User: The target is a DUF6980 family protein from an unclassified Microbacterium, possibly one domain of it. The starting binder is a minibinder of 87 residues.
Target sequence: MDENDVMVPGTDATDPHSCPMMSTMVADPRFAVRYTPRDRSYAIEERGDHAPGDLRVVQRIDFCPWCGERLPTDLSEQWWDAVDRVTGGAYELGDPLTSLPEQYRTDAWWRGRFDDEGNPVLGPEP
Starting binder sequence: KKYKYKFIERLLAEFNGKFFSLYIGKPLDDEDDDDGSLVVQFTPSSKKKEAYIFLNKDGELVKPEKVKNKALIKQIVKFIKKRYKNQ

Structure prediction before any mutation:
């Protein structure tokens, strides 16, 4: 593992956690560690065979298993607050993400707007 | 309306790219009879109203009323059958 193999031009230089092992593990489909950019969450997926569309069970993690540092807080509550604001409360858990504006399907809605503890900060709109 | 239940398990589940809490429990019944029925509570966030479904011993919805988000409910029922019921 090359520790100097971090960000390339055009990639996210502000990734919330820059540990090289974490980056390697979340990119490797053989391992059940996952990062979800939409809500900035790190989790371990429960083992098992899954068909497309099946529910998946995860366990959220708060610390990187490799470097031991605290991970930035996930933004799932903030995501729901933002989506409720934009949709007037009409968006429900069972609805597809494609019914939302594109920024709420990716990390675009939160980038530069929340600190590591999940508190709002002032920043430019993406 | 909140329902009380005897706690079994809390899971974080994912459906359509979104996470939600899933709580599984036994219905509270004055009879000391575990008939295999389950209460399943779920909500996408701490600020949203939780929802409940009730399953009988065979894993079938009790009082199959018109349920919003039928695809989500179908997947929850499928998951519960796989995890808590034998065939």
């Amino acid at each position: 593992m090359d520790e100097n193999d971090v960000m390339v031009p055009g990639t996210d230089a502000t990734d919330p956690h820059s540990c090289p092992m974490m980056s390697t593990m979340v990119a490797d489909p053989r391992f059940a560690v996952r990062y979800t950019p939409r809500d900035r969450s790190y989790a371990i997926e429960e083992r098992g065979d899954h068909a497309p569309g099946d529910l998946r069970v995860v366990q959220r993690i708060d610390f990187c298993p490799w470097c031991g540092e605290r991970l930035p807080t996930d933004l799932s509550e903030q995501w729901w607050d933002a989506v409720d604001r934009v949709t007037g409360g009409a968006y429900e858990l069972g609805d597809p993400l494609t019914s939302l504006p594109e920024q709420y399907r990716t990390d675009a809605w939160w980038r530069g707007r929340f600190d590591d503890e999940g508190n709002p900060v002032l920043g430019p709109e993406p | 309306k909140k329902y009380k239940y005897k706690f079994i398990e809390r899971l974080l589940a994912e459906f359509n790219g979104k996470f939600f809490s899933l709580y599984i429990g036994k219905p509270l019944d004055d009879e000391d009879d575990d008939d295999g029925s389950l209460v399943v509570q779920f909500t996408p966030s701490s600020k949203k109203k939780e929802a409940y479904i009730f399953l009988n011993k065979d894993g079938e919805l009790v009082k199959p009323e018109k349920v919003k988000n039928k695809a989500l409910i179908k997947q929850i029922v499928k998951f519960i059958k796989k995890r808590y019921k034998n065939q």
What does the site look like, and how are variants judged?

Reply: The target's site mixes greasy and charged patches. Leu55, Val57, Trp79, Trp80 and Leu93 offer nonpolar surface. Arg56 and Arg60 bring positive charge, and Asp54, Asp84 and Glu92 bring negative charge. The binder's first strand pairs with the target strand holding Arg56 and Val58, its helix covers Leu55 and Leu93, and several lysines reach the acids. Structures and outcomes alike are computed, not measured: each variant is judged from its modelled complex. Each one starts from the template, the best design so far, and replaces it only if predicted to bind better.

User: Which direction does binding move with leucine 12 to glutamate, glutamate 14 to aspartate and lysine 18 to proline?

Reply: Nowhere; predicted binding stays flat, and the template is unchanged. On the first strand, Leu12 pairs backbone to backbone with target Val58 and lies against Arg60. Glu12 keeps the pairing and forms a salt bridge with Arg60, while Asp14 repeats Glu14's contacts with Arg34 and Arg56. On the second strand, Lys18 hydrogen-bonds to target Tyr91 and to the backbone of Leu93 and Asp95. Pro18 loses all of that and touches only Trp79, Trp80 and Leu93. Perhaps the new charge pair offsets the lost hydrogen bonds.

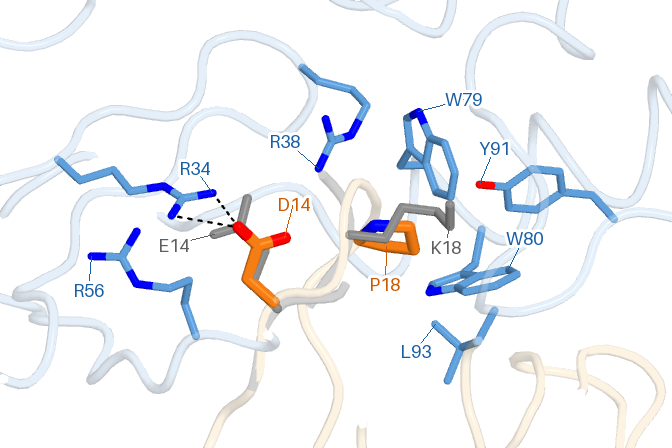
Lysine 18 to proline and glutamate 14 to aspartate, with old side chains gray, new ones orange and target residues, including Arg34, Arg56, Tyr91 and Leu93, blue. The close-ups each come from a single predicted structure, whose polar contacts are dashed; the text goes by what most predictions agree on, which may be fewer bonds.

User: Give a verdict on alanine 13 to valine, glutamate 14 to aspartate and phenylalanine 19 to glutamine: tighter, looser or same binding?

Reply: Tighter, by prediction, so all three mutations enter the template. On the first strand, Ala13 only grazes the target, whereas Val13 rests against Leu55, Arg56 and Val57. Asp14 again keeps Glu14's contacts. On the second strand, Phe19 lies against target Thr36, Asp39 and Val58; Gln19 stays on Val58 and gains a hydrogen bond to Arg60. A polar side chain probably suits that arginine better than an aromatic ring does. The mutations arrive together, so none earns the credit alone.

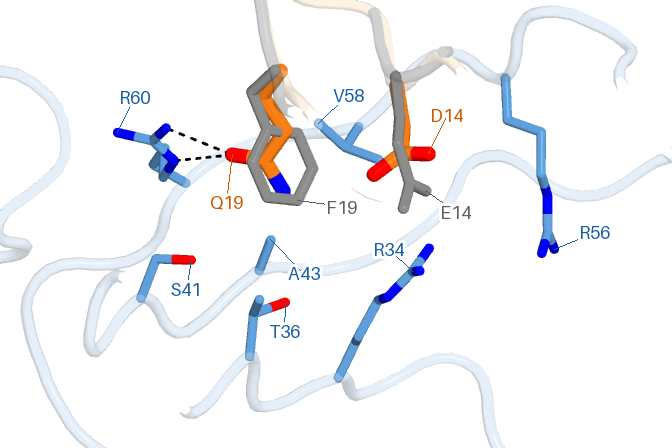
Phenylalanine 19 to glutamine and glutamate 14 to aspartate, near target Arg34, Arg56, Val58 and Arg60.

User: Will the target be bound less tightly after asparagine 16 to glutamate and lysine 18 to isoleucine?

Reply: No, about equally tightly, according to the model, and the template stays. Residue 16 sits in a loop at the edge of the interface, with little target contact before or after. Lys18 gives up its hydrogen bonds to Tyr91 and the backbone of Leu93 and Asp95. Ile18 instead nestles among target Trp79, Tyr91, Leu93 and Leu97. Nonpolar contact may make up for the lost polar contact in this largely greasy pocket.

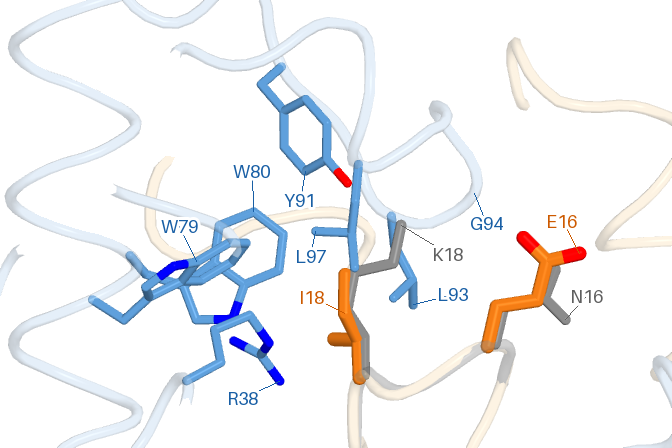
Lysine 18 to isoleucine and asparagine 16 to glutamate, near target Trp79, Tyr91, Leu93 and Leu97.

User: Statement: asparagine 16 to glutamate, phenylalanine 20 to valine and isoleucine 76 to alanine would impair recognition of the target. True?

Reply: True, recognition is predicted to be impaired, so the template stands. Phe20, on the second strand, lies against target Leu93, and Val20 still does. Residue 76, on the helix, stays only lightly in touch with Leu55, and residue 16 remains peripheral. The contacts change little, but both nonpolar side chains shrink, which probably leaves less greasy surface covered. The variant doesn't separate the two losses.

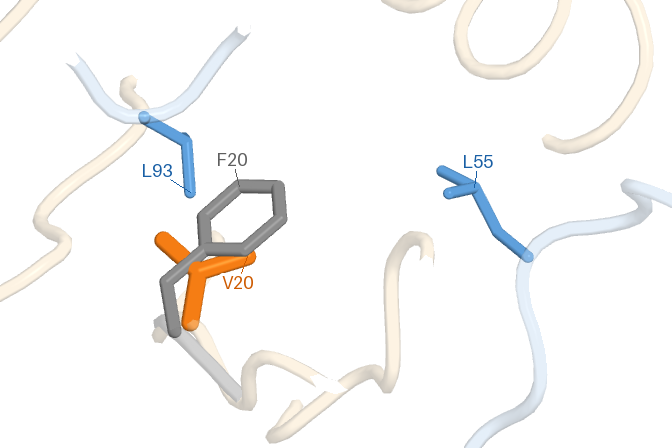
Phenylalanine 20 to valine, near target Leu55 and Leu93.

User: What would you expect if valine 13 to tyrosine, lysine 18 to proline and phenylalanine 79 to tryptophan were applied to the binder and then tested against the target?

Reply: Expect much weaker binding, on the model's evidence; the template is kept. Val13 touches target Leu55, Arg56 and Val57, but Tyr13 keeps only Leu55. Pro18 again forfeits the lysine's hydrogen bonds, now resting on Trp79 and Trp80. On the helix, Trp79 of the binder holds the same Leu55 and Val57 contacts as Phe79. Since proline 18 also appears in a variant predicted to be neutral, it is unlikely to explain everything; tyrosine may simply be too large for position 13.

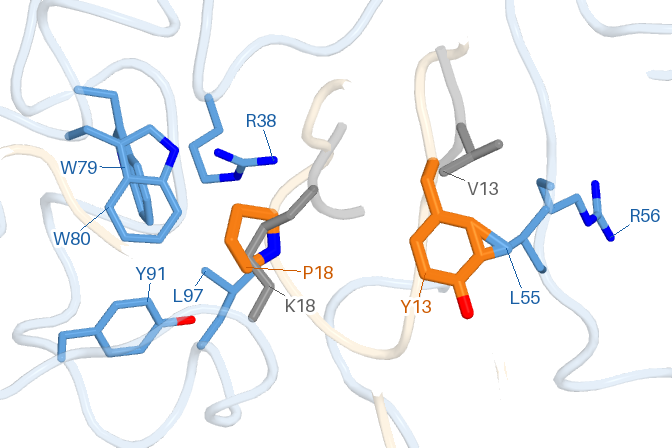
Lysine 18 to proline and valine 13 to tyrosine, near target Leu55, Arg56, Trp79, Trp80 and Tyr91.

User: Is binding to the target worse or better with serine 45 to valine and serine 46 to glycine?

Reply: Better, in the predictions, and both mutations join the template. These neighbors sit in the loop after the third strand. Ser45 touches target Glu92; Val45 moves to Arg60, and its backbone hydrogen-bonds to Trp80. Ser46 loses its hydrogen bond to Asp84, and Gly46 merely skims Ser76, Glu77 and Trp80. Nearby, Pro44 now rests against Trp80 and Leu93. Valine's nonpolar side chain may suit this packing better than serine's, though the pair can't be separated.

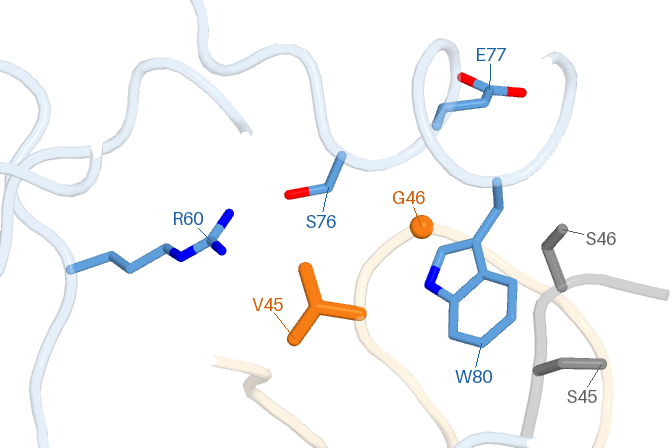
Serine 45 to valine and serine 46 to glycine, with the old binder laid onto the new pose, near target Arg60, Ser76, Glu77 and Trp80.

User: Which direction does binding move with aspartate 14 to tyrosine, lysine 47 to asparagine and leucine 72 to isoleucine?

Reply: Downward, and by a large predicted margin; the template holds. Tyr14 keeps the backbone pairing with target Arg56 and also lies against it. In the loop, Asn47 stays on Trp80 but loses the lysine's salt bridge to Asp84, as expected for an uncharged side chain. On the helix, Leu72 touches target Leu93 and Gly94, while Ile72 has no lasting contact. Any of the three could contribute.

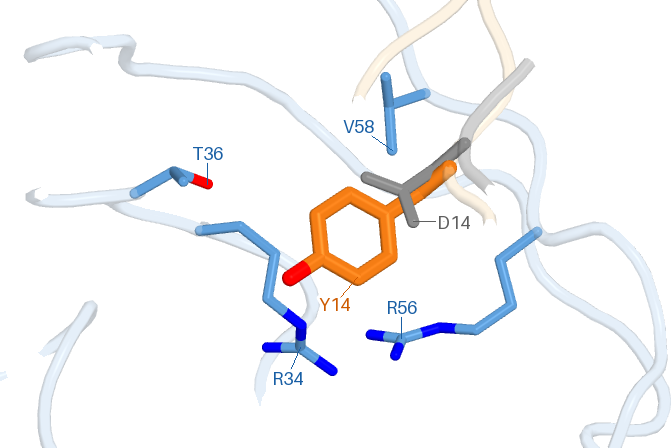
Aspartate 14 to tyrosine, near target Arg34, Thr36, Arg56 and Val58.

User: Give a verdict on asparagine 69 to isoleucine and arginine 83 to leucine: tighter, looser or same binding?

Reply: Looser, and far so by prediction, leaving the template as it is. The model finds no trustworthy placement for this variant, so its new contacts can't be read. In the template, Asn69, in the loop before the helix, hydrogen-bonds to target Asp95 and the backbone of Gly94. Isoleucine's side chain can't make hydrogen bonds, a likely part of the loss. Arg83, on the helix, has no lasting target contact to lose.

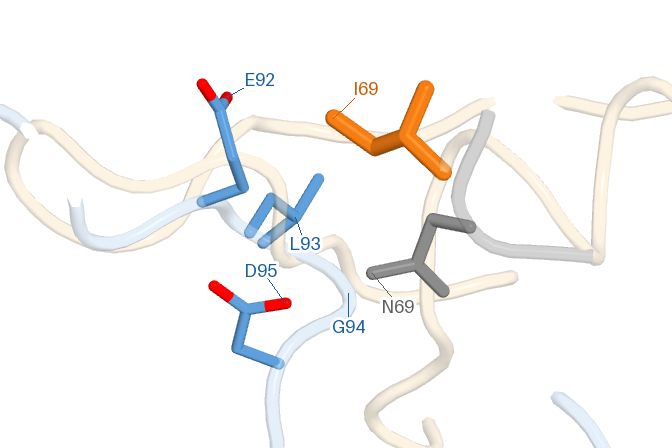
Asparagine 69 to isoleucine, with the variant laid onto the template's pose, near target Glu92, Leu93, Gly94 and Asp95.

User: Will the target be bound less tightly after isoleucine 76 to valine and lysine 78 to glutamine?

Reply: Yes, less tightly, the model suggests, and the template remains. Both positions are on the helix. Ile76 lies against target Leu55, but the smaller Val76 only brushes it. Lys78 forms a salt bridge with target Asp54, and Gln78 makes no lasting contact. Losing the positive charge beside that acid probably hurts, but the valine may share the blame.

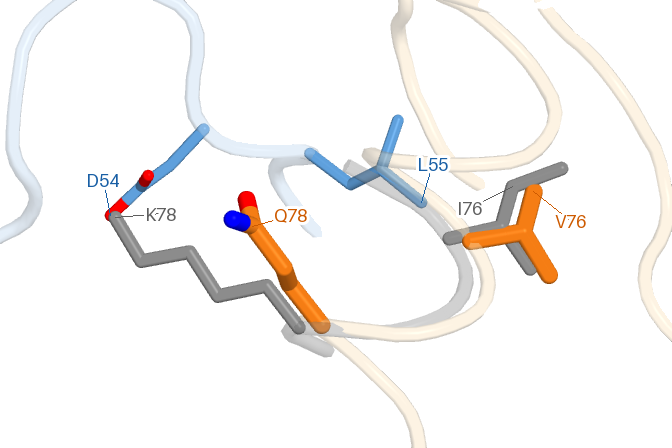
Isoleucine 76 to valine and lysine 78 to glutamine, near target Asp54 and Leu55.

User: Statement: aspartate 14 to asparagine and phenylalanine 42 to asparagine would impair recognition of the target. True?

Reply: True, recognition is predicted to be badly impaired, so neither mutation is kept. Asn14 retains the backbone pairing with target Arg56, and residue 42, on the third strand, has only slight contact with Leu93 either way. Elsewhere, Phe15 leaves Gly94 and Gln75 leaves Gly53. Those small shifts don't account for so large a drop. One possibility is that position 14 needs its negative charge near the target's arginines.

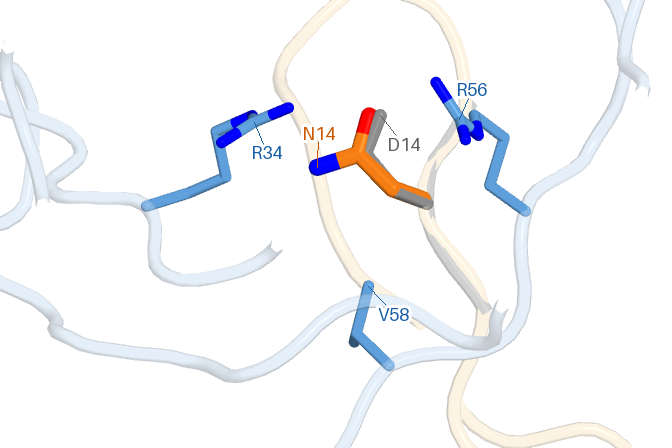
Aspartate 14 to asparagine, near target Arg34, Arg56 and Val58.

User: What would you expect if glycine 46 to asparagine and leucine 72 to aspartate were applied to the binder and then tested against the target?

Reply: Expect far weaker binding, if the model is right; the template is untouched. Asn46 settles against target Glu77. Asp72 keeps the leucine's contact with Gly94 but loses Leu93. Lys49 and Lys70 gain salt bridges, to target Asp84 and Glu92, yet the prediction still falls. A charged side chain is probably a poor partner for greasy Leu93, although the asparagine may also contribute.

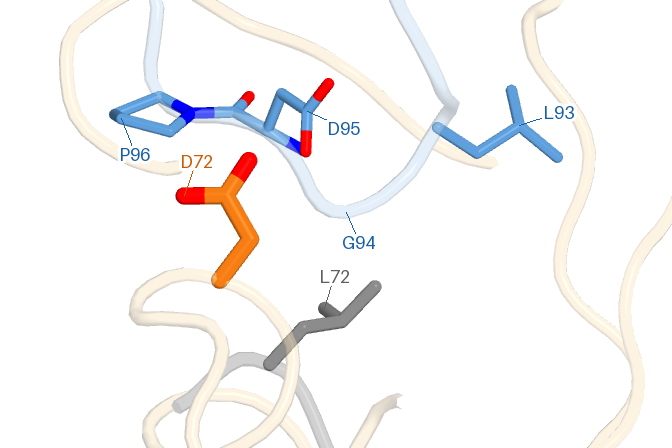
Leucine 72 to aspartate, near target Leu93, Gly94, Asp95 and Pro96.

User: Is binding to the target worse or better with proline 44 to tyrosine and phenylalanine 79 to tryptophan?

Reply: Worse, by prediction, and the template carries on unchanged. On the third strand, Tyr44 touches the same Trp80 and Leu93 as Pro44. On the helix, the binder's Trp79 keeps the phenylalanine's contacts with target Leu55 and Val57. The losses lie elsewhere: Val13 leaves Leu55, while Phe15 and Leu72 leave Gly94. Both new side chains are bulkier, which may disturb the surrounding fit.

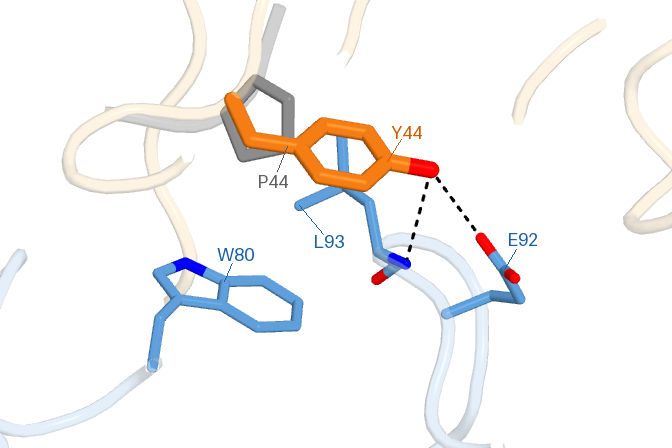
Proline 44 to tyrosine, near target Trp80, Glu92 and Leu93.

User: Which direction does binding move with phenylalanine 15 to asparagine and isoleucine 76 to tyrosine?

Reply: Downward, the model predicts, so the template stays. Phe15, on the first strand, covers target Leu55 and Gly94; Asn15 keeps only Leu55. Tyr76 still rests on Leu55. New salt bridges from Lys82 to Asp54 and Arg83 to Glu46 don't rescue the variant, and Val13 loses Arg56 and Val57. A polar asparagine is probably a weaker match for Leu55 than phenylalanine, though the tyrosine isn't cleared.

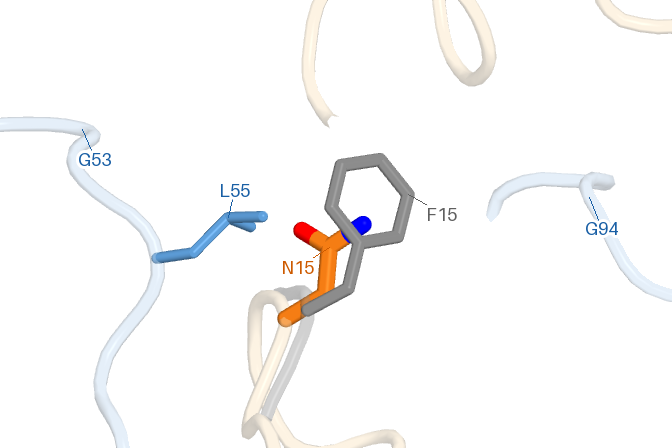
Phenylalanine 15 to asparagine, near target Gly53, Leu55 and Gly94.

User: Give a verdict on leucine 12 to isoleucine and glycine 17 to serine: tighter, looser or same binding?

Reply: Looser, in the predictions, and neither mutation is adopted. Both positions keep their own contacts: Ile12 with target Val58 and Arg60, and Ser17 through its backbone to Arg38. The changes appear nearby, where Lys18 withdraws from Leu93 and Phe20 from Leu55. The contacts don't show why such modest replacements would cause this.

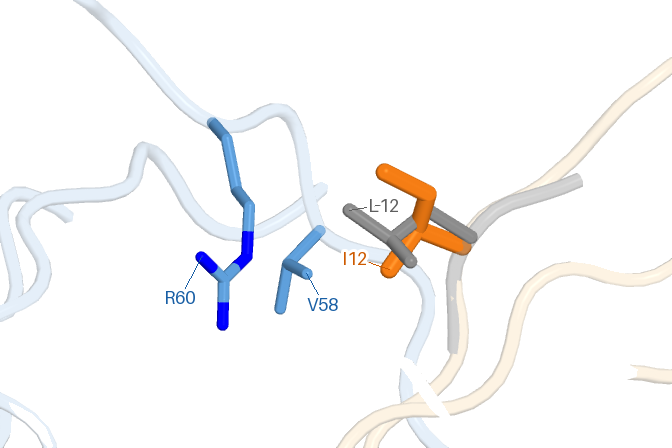
Leucine 12 to isoleucine, near target Val58 and Arg60.

User: Will the target be bound less tightly after leucine 12 to valine and lysine 49 to glutamine?

Reply: No, about equally tightly, as modelled, and the template is retained. Val12 keeps the backbone pairing with target Val58 but no longer reaches Arg60. In the loop, Gln49 trades the lysine's salt bridge with Glu92 for contact with Leu93. Lys68 moves onto Glu92, which may partly compensate for the missing charge pair.

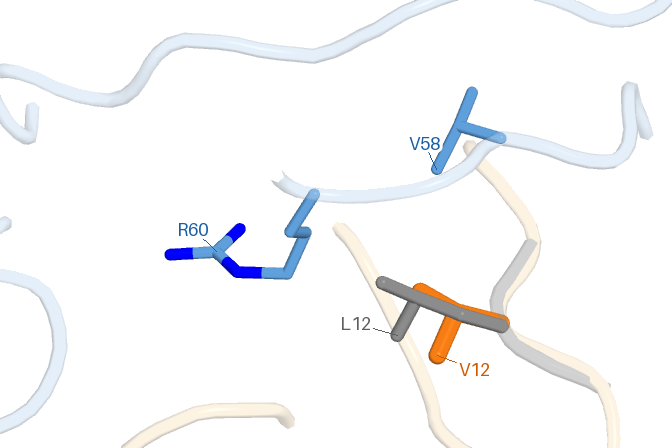
Leucine 12 to valine, near target Val58 and Arg60.

User: Statement: leucine 12 to tryptophan and lysine 47 to histidine would impair recognition of the target. True?

Reply: True, recognition is predicted to be severely impaired, and the template is kept. The modelled complex is too uncertain to reveal new contacts. At stake are Leu12's pairing with target Val58 and Lys47's salt bridge with Asp84. Tryptophan's bulk may not fit beside the paired strands, but the histidine could matter too.

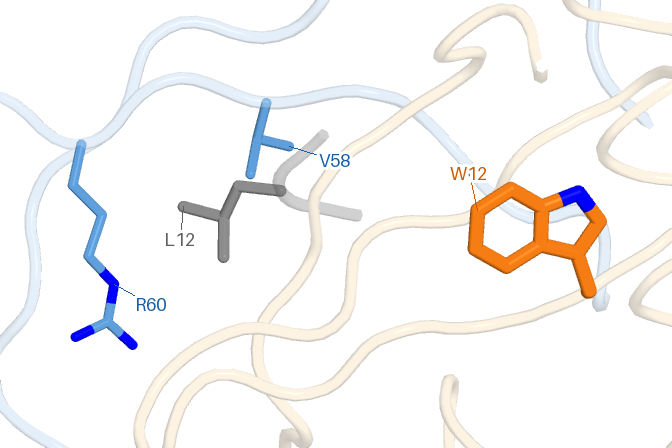
Leucine 12 to tryptophan, with the variant laid onto the template's pose, near target Val58 and Arg60.

User: Which design comes out best overall?

Reply: The template formed by valine 13, aspartate 14, glutamine 19, valine 45 and glycine 46 is the overall best. It is predicted to bind far better than the starting design, with a confidently modelled interface.
Final binder sequence: KKYKYKFIERLLVDFNGKQFSLYIGKPLDDEDDDDGSLVVQFTPVGKKKEAYIFLNKDGELVKPEKVKNKALIKQIVKFIKKRYKNQ

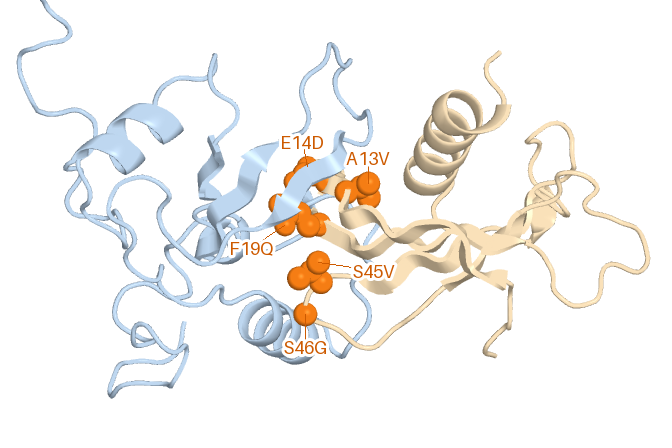
The whole final complex, with the target pale blue, the binder pale orange and the side chains that differ from the start shown as orange spheres.

User: So what does this target want from a binder?

Reply: The predictions favor a first strand that pairs with target Arg56 and Val58. Position 12 tolerates leucine, valine or even glutamate, but tryptophan looks risky. Position 13 suits a small nonpolar side chain such as valine. Position 14 seems to want an acid: both replacements without one fare far worse, though each has companions.

Around Leu55, Val57 and Leu93, the predictions favor nonpolar side chains at 15, 20, 72, 76 and 79. Shrinking them, or making them polar or charged, appears only in losing variants, as does tryptophan at 79. Glutamine at 19 suits Arg60, and valine 45 with glycine 46 suits the loop near Trp80.

For charge, keep lysine at 47 facing Asp84 and at 78 facing Asp54. Lysines 18 and 49 look more replaceable, since some variants without them hold steady. Asparagine 69 is worth keeping for its hydrogen bonds at Gly94 and Asp95. Because most mutations are tested in company, these are leanings, not proofs, and whether any design really binds remains unknown.